Researcher: The target is the core-binding domain of the tyrosine recombinase XerC from Rickettsia africae. The site is a mostly helical surface, and the binder is an 89-residue minibinder.

Target sequence: TSIQALINKWQKYLVLQRNYSNHTVISYNNDLKHFLEFMNYYNSELVTINHIKTADIRLIRSWLAKRNCDNFTASSISRGLSAVKNFYRFLE

Starting binder: SEEEERELGIGGRIQFLADILYREVGIEEARQSVGEREKREVYQRIKAELEALLAKAEAAGLTEAVALVQELMAKLEAFKNEPVPDESQ

Here is the predicted structure of the unmutated complex.
Amino acid sequence: TSIQALINKWQKYLVLQRNYSNHTVISYNNDLKHFLEFMNYYNSELVTINHIKTADIRLIRSWLAKRNCDNFTASSISRGLSAVKNFYRFLE
Amino acid sequence: SEEEERELGIGGRIQFLADILYREVGIEEARQSVGEREKREVYQRIKAELEALLAKAEAAGLTEAVALVQELMAKLEAFKNEPVPDESQ
């Protein structure tokens, strides 16, 4: 299963099962994109399904630290964390 | 599926860690934005939340989560004890 196929299924889940607004779906998609881009950087290669499955506390804290260093607001960082939490709930 | 539900209730590793990490973001926000009076109120609220999360992590046997909560409790205490800018000069 490709990463894009997984993301597409998640987007359908947000709309069809969770009935989230368009604004929320767009925001969550952007937040997940940034998280996956960070994973590319963190692992020094394009993100794989295995990287997603083995993500740990060090990865997530490193991501939050980078966003803080890049001067994202606390509310923006928290929304990003919510999107990632939602994505992993979907993957269960 | 009862075992899955029990695991997912507390043992959803990334989801539980995310809940804990919300408190870290909150501490950082408070360091940047609150005065001395509000600082005490934020401290008491986050302390109570972290204590509840610690109890859940201990009950679930999640040693990684316990360690994270303990680290954040130490960070929260440091935040409480940080001097006001005028006193730090």
């Amino acid at each position: 299963t490709s990463i894009q196929a997984l993301i597409n299924k998640w987007q359908k889940y947000l709309v069809l099962q969770r009935n989230y607004s368009n604004h929320t779906v767009i925001s969550y998609n952007n937040d997940l994109k940034h998280f996956l881009e960070f994973m590319n950087y963190y692992n020094s290669e394009l993100v794989t399904i295995n990287h997603i499955k083995t993500a740990d506390i060090r990865l997530i804290r490193s991501w939050l630290a980078k966003r803080n260093c890049d001067n994202f607001t606390a509310s923006s960082i928290s929304r990003g964390l919510s999107a990632v939490k939602n994505f992993y709930r979907f993957l269960e | 599926s009862e075992e899955e539900e029990r695991e997912l209730g507390i043992g959803g590793r990334i989801q539980f860690l995310a809940d804990i990490l919300y408190r870290e973001v909150g501490i950082e926000e408070a360091r940047q934005s609150v005065g001395e009076r509000e600082k005490r109120e934020v401290y008491q609220r986050i302390k109570a939340e972290l204590e509840a999360l610690l109890a859940k992590a201990e009950a679930a046997g999640l040693t990684e989560a316990v360690a994270l909560v303990q680290e954040l409790m130490a960070k929260l205490e440091a935040f409480k004890n940080e001097p006001v800018p005028d006193e730090s000069q």

Modeller: Every structure and binding outcome here comes from computation rather than experiment. The target site has a hydrophobic stretch, including I57, I60, L64, L81 and Y88, with charged D56, R61, K85 and E92 alongside. The binder lays helix 2 across it, supported by helix 4.

Researcher: The first round makes the swaps L17I and E29D in helix 2, where L17 rests on target I57 and E29 on target A74. How would they change the interaction?

Modeller: They are predicted to strengthen it, and both carry forward. Each new residue keeps the same partner, so the contacts don't explain the gain.

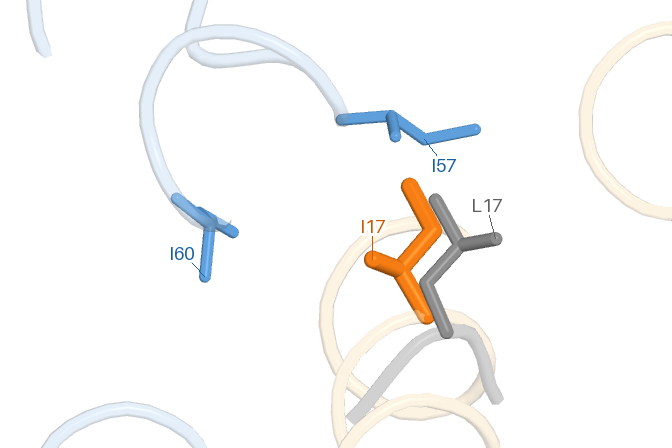
L17I beside target I57 and I60, with the old side chain gray, the new one orange and target residues blue. These views use one predicted model apiece and draw its polar contacts as dashes; the text goes by what most predictions agree on, which may be fewer bonds.

Researcher: Next come R13I, Y22I and L68D. R13 hydrogen-bonds to the target's A55 backbone, Y22 meets target S78, L81 and S82, and L68 in helix 4 touches target I57 and R61. Would one anticipate weaker binding than for the best design so far?

Modeller: No, comparable binding is anticipated, and the swaps aren't kept. I13 loses steady contact, while I22 retains target L81 and D68 retains target I57. The lost hydrogen bonds appear dispensable.

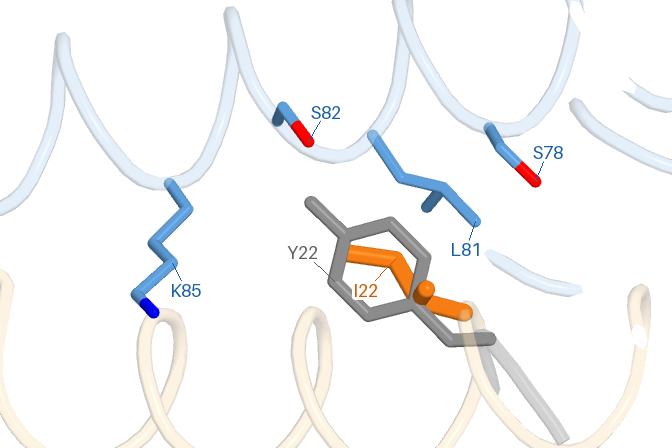
Y22I with target S78, L81, S82 and K85.

Researcher: Binder G11 grazes target Y88 and E92, and G12's backbone hydrogen-bonds to that glutamate. Do G11S and G12E improve binding?

Modeller: No, the prediction is roughly neutral, so both glycines stay. S11 hydrogen-bonds to target E92, but binder positions 12 and 15 stop doing so, perhaps an even trade.

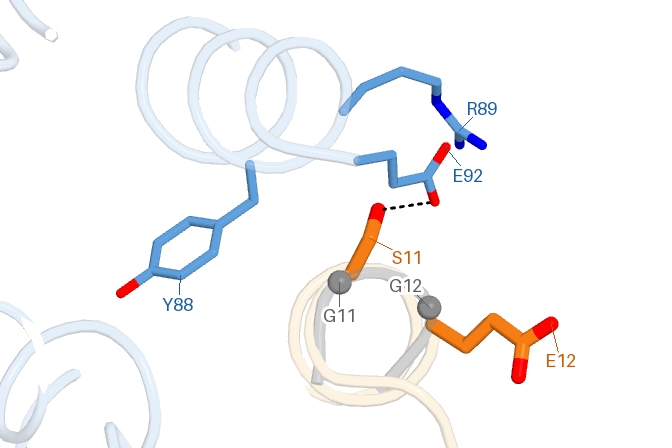
G11S and G12E near target Y88, R89 and E92.

Researcher: How would I17D, Y22I and E24Q change the interaction? I17 sits on target I57, Y22 on target S78, L81 and S82, and E24 forms a salt bridge with target R61.

Modeller: They would weaken it greatly in the prediction, which yields no reliable binding arrangement. Y22I was tolerated earlier, so I suspect I17D: burying a carboxylate against isoleucine strips its water without offering a polar partner.

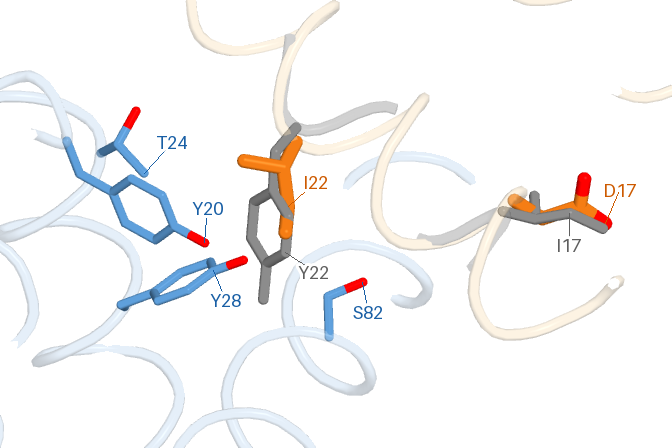
Y22I and I17D, with the old binder laid onto the new pose and target Y20, T24, Y28 and S82 drawn.

Researcher: Now G11H, Q15W and I17N. G11 lies by target Y88 and E92, Q15 meets target K85, R89 and E92, and I17 covers target I57. Would one anticipate weaker binding?

Modeller: Yes, far weaker binding is anticipated, and the binder's placement is too uncertain to read contacts. Position 17 has again turned polar, though the bulky rings at 11 and 15 could also be responsible.

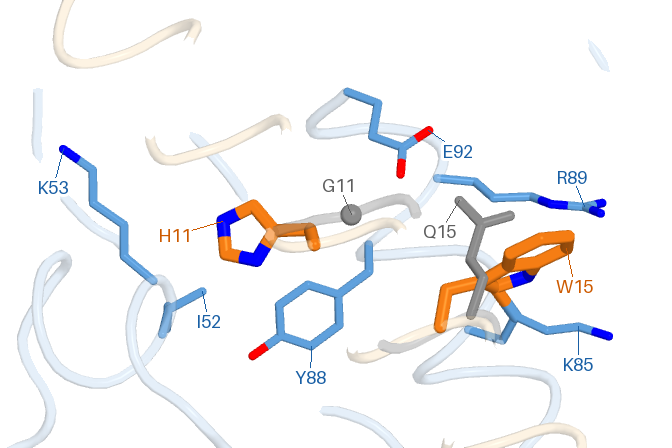
Q15W and G11H with target K53, K85, Y88, R89 and E92.

Researcher: Binder I14 nestles against target A55, I60 and Y88, while binder P85 is in a loop with no lasting target contact. Do I14T and P85D improve binding?

Modeller: No, they are modelled as about neutral and aren't adopted. T14 keeps target Y88 and hydrogen-bonds to the A55 backbone, which may offset losing I60. Binder D85 stays unengaged.

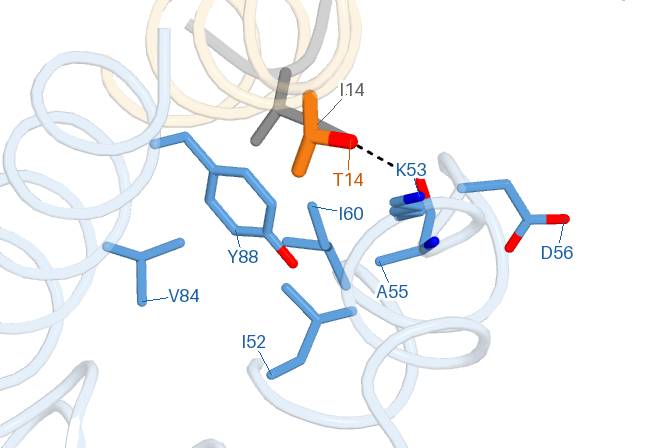
I14T among target A55, D56, I60 and Y88.

Researcher: How would A18Y and E64M change things? Binder A18 only brushes target L81 and K85, and binder E64 in helix 4 just reaches target I57.

Modeller: They likely wouldn't change predicted binding, and neither is kept. Y18 lies against target L81, S82 and K85 and hydrogen-bonds to S82, while M64 makes no stable contact. Binder I14 loses target A55 and I60, possibly cancelling any benefit.

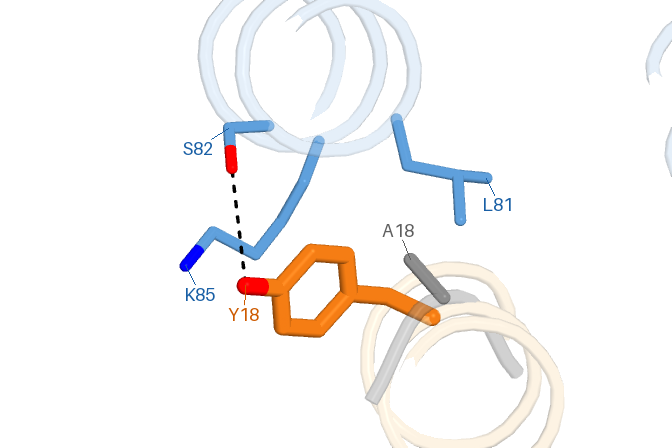
A18Y beside target L81, S82 and K85.

Researcher: Take I10P, A18I and L21F. I10 touches target K53, A18 skims target L81 and K85, and L21 meets target I60, R61 and L64. Would one anticipate weaker binding?

Modeller: No, one would anticipate better binding, and this becomes the best design so far. I18 settles against target L81, V84 and K85, F21 adds target I57, and P10 hardly reaches K53. Fuller hydrophobic coverage plausibly outweighs the polar bonds lost by binder Y22 and E24, but no swap is isolated.

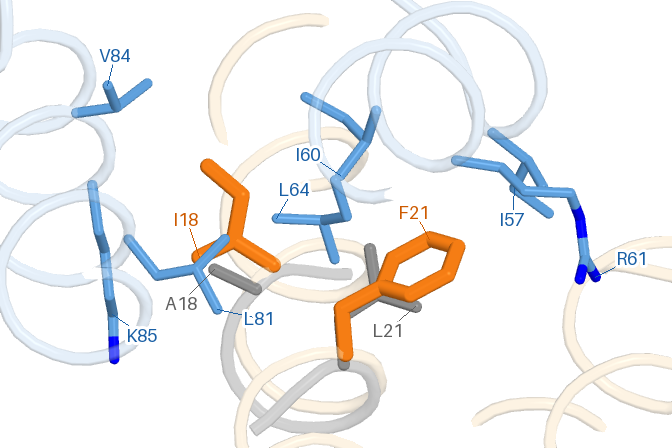
L21F and A18I with target I57, I60, R61, L64, L81, V84 and K85.

Researcher: Do P10D, G11R and F21E improve on that? P10 and G11 lightly touch target K53 and E92 respectively, and F21 spans target I57, I60, R61 and L64.

Modeller: No, they make predicted binding much worse. D10 has no steady partner, and R11 reaches target L91 and E92 as binder Q15 loses its E92 bond. E21 pairs with target R61 but sits among I57, I60, L64 and L81, where burying a charge probably costs more than the salt bridge returns.

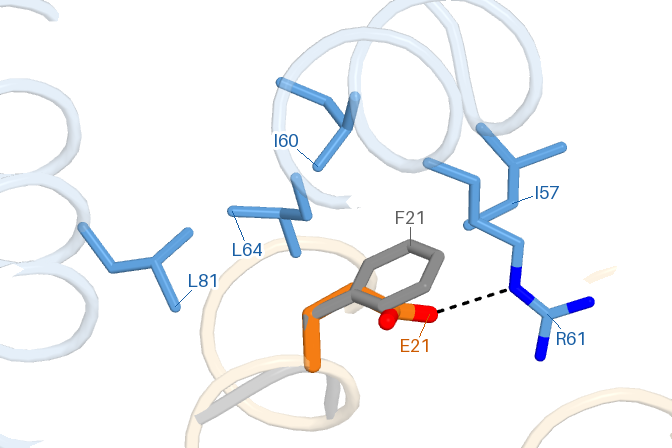
F21E among target I57, I60, R61, L64 and L81.

Researcher: How would Q15W, V25Y and E64M alter the interaction? Q15 contacts target K85, Y88, R89 and E92, V25 rests on target A74 and I77, and E64 grazes target I57.

Modeller: They are predicted to weaken it sharply. W15 touches target R89 and E92 without the hydrogen bond, and M64 is unengaged. Y25 spreads to target L64, N68, S78 and L81, yet extra contacts need not mean a better fit. Either ring might disturb the helix's seating.

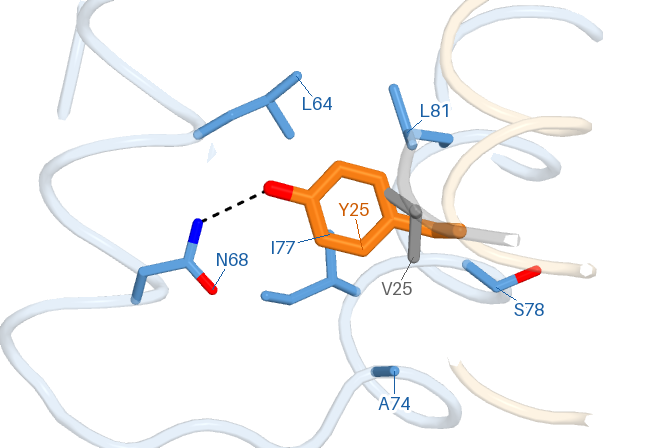
V25Y with target L64, N68, A74, I77, S78 and L81.

Researcher: Consider Q15G, I20V and V25I. Binder Q15 and V25 start with those same partners, and I20 has none. Would one anticipate weaker binding?

Modeller: No, similar binding is expected, and the design stays as it is. I25 keeps target A74 and I77, while G15 scarcely meets target K85 and V20 remains free. Glutamine at 15 thus seems less important than its contacts suggest.

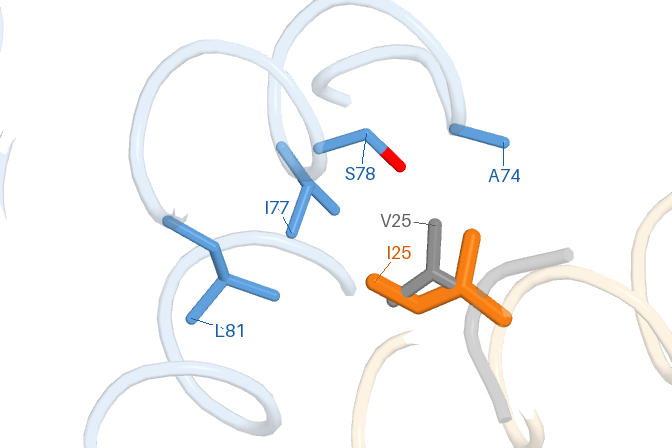
V25I near target A74, I77, S78 and L81.

Researcher: Do Y22T, E64L and L68Y improve binding? Y22 lies on target S78 and L81, while binder L68 and, faintly, E64 touch target I57.

Modeller: No, computed binding is far worse. T22 largely withdraws from its partners. Binder L64 now meets target I57, but Y68 only grazes target R61, which loses its salt bridge to binder E71. Threonine may be too small or polar where isoleucine sufficed, or the helix 4 swaps may be responsible.

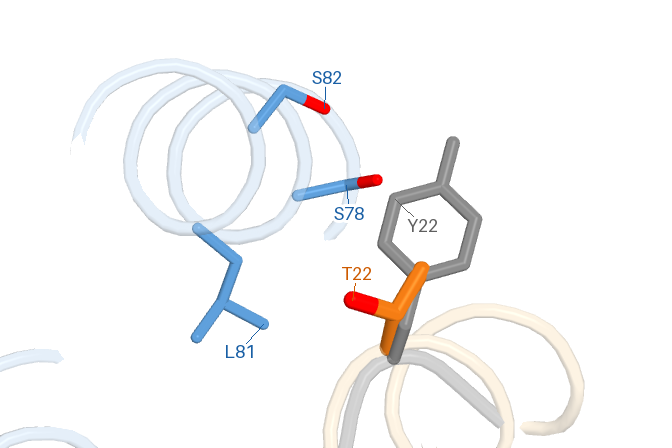
Y22T beside target S78, L81 and S82.

Researcher: How would I17D, D29I and L68E change the interaction? I17 contacts target D56 and I57, D29 target A74, and L68 target I57.

Modeller: They would be expected to weaken it severely, and no trustworthy bound structure emerges. Every variant with a polar residue at 17 has behaved this way, suggesting that target I57 needs a hydrophobic partner there, although other swaps always came along.

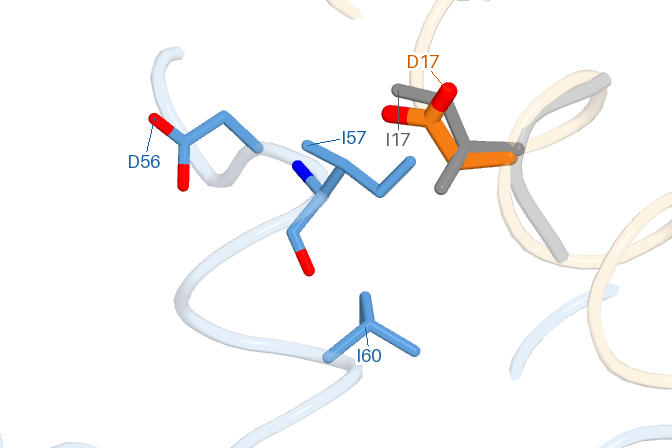
I17D with target D56, I57 and I60.

Researcher: Next are I14L, D19Q and V25W. I14 meets target A55, D56, I60 and Y88, D19 salt-bridges to target K85, and V25 touches target A74 and I77. Would one anticipate weaker binding?

Modeller: Yes, much weaker binding is anticipated. L14 keeps the same neighbours, Q19 loses the salt bridge, and W25 extends to target N68, S78 and L81 as binder D29 leaves A74. Another large ring at 25 is a plausible cause, as is the lost charge pair.

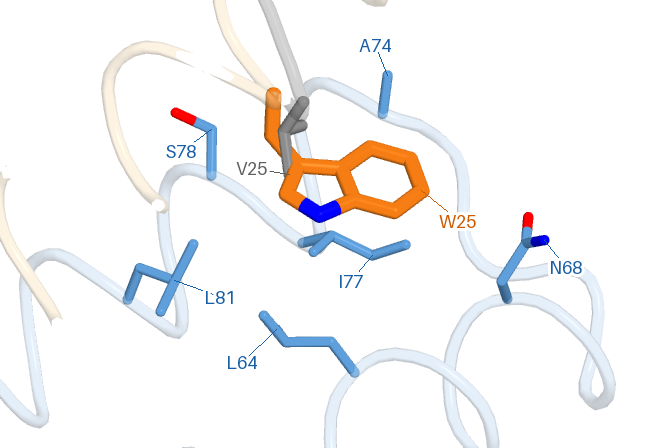
V25W with target L64, N68, A74, I77, S78 and L81.

Researcher: Do F16L, F21L and E24D improve binding? Binder F16 and E24 lack steady partners, while F21 covers target I57, I60, R61 and L64.

Modeller: No, they are predicted to be roughly neutral and are set aside. L21 gives up target I57, D24 brushes target R61, and L16 stays free. Leucine seems adequate at 21, so the phenylalanine may not account for the earlier gain.

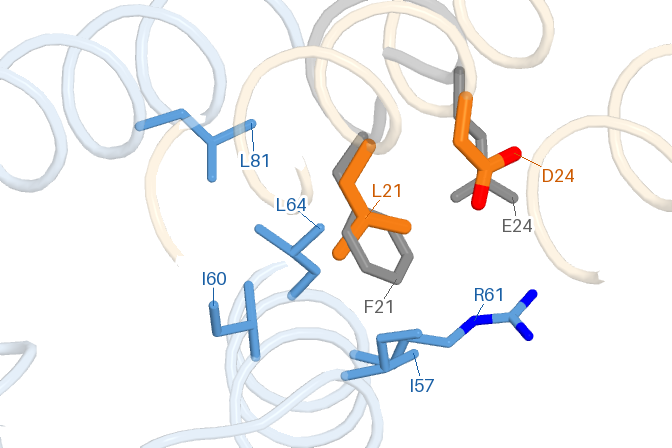
F21L and E24D near target I57, I60, R61, L64 and L81.

Researcher: How would G11S, I14M and S88L change the interaction? G11 just reaches target E92, I14 sits against target A55, D56, I60 and Y88, and binder S88 is in a loop without stable target contact.

Modeller: They would strengthen it, by the prediction, and all carry forward. S11 hydrogen-bonds to the target's Y88 backbone, M14 keeps isoleucine's partners, and binder L88 remains unengaged. Flexible methionine may fit more snugly. G11S was in a neutral round before, so its share is uncertain.

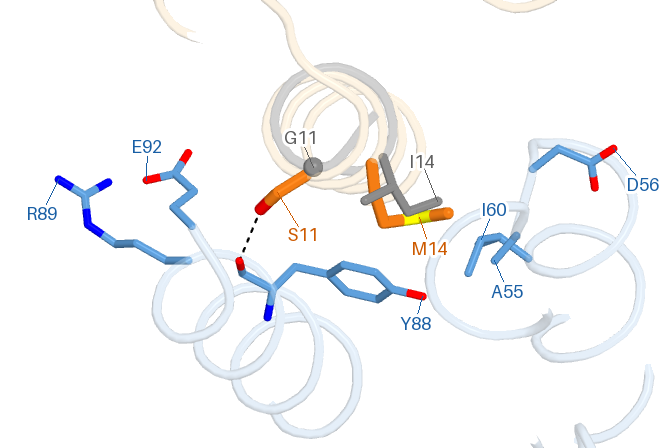
I14M and G11S with target A55, D56, I60, Y88, R89 and E92.

Researcher: Now G12E, E24N and E58Q. G12 skims target E92, and neither binder E24 nor E58, in helix 3, holds a target contact. Would one anticipate weaker binding?

Modeller: No, comparable binding is anticipated, and they aren't kept. Binder E12 and S11 both lean on target E92, and repulsion between the glutamates may offset the added contact.

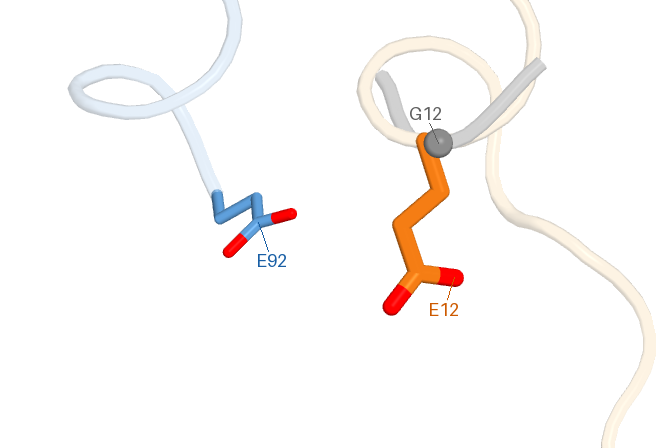
G12E beside target E92.

Researcher: Which design is best overall?

Modeller: The one carrying I10P, G11S, I14M, L17I, A18I, L21F, E29D and S88L. It is predicted to bind far better than the starting design, with a confidently modelled interface.

Final binder: SEEEERELGPSGRMQFIIDIFYREVGIEDARQSVGEREKREVYQRIKAELEALLAKAEAAGLTEAVALVQELMAKLEAFKNEPVPDELQ

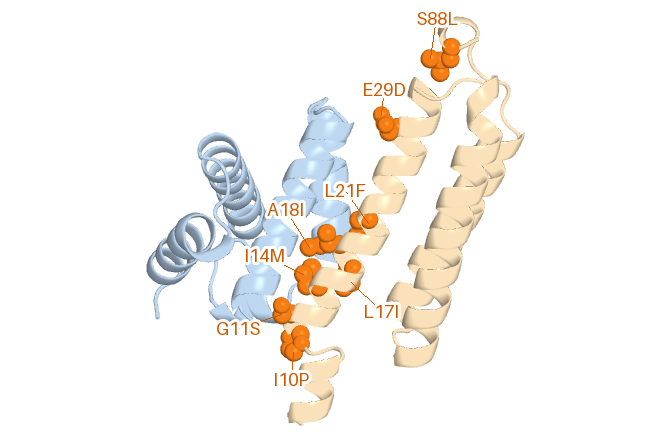
The whole final complex, with the target pale blue, the binder pale orange and side chains that differ from the start as orange spheres.

Researcher: What does this target want from a binder?

Modeller: The predictions favor a hydrophobic face along helix 2: methionine at 14 against target I60 and Y88, isoleucine at 17 on target I57, isoleucine at 18 on target L81 and V84, and phenylalanine or leucine at 21 over target I60 and L64. Tyrosine or isoleucine suits 22, beside target L81, and compact valine or isoleucine suits 25, by target A74.

Around that face, the favored design keeps salt bridges from binder D19 to target K85 and from binder E71 to target R61, plus S11's hydrogen bond to the target backbone. Binder positions 12, 13 and 24 look tolerant. Since swaps always came in groups, the cautions are inferences, but the predictions disfavor a polar residue at 17, a buried charge at 21, a small polar residue at 22, and large aromatic rings at 15 or 25.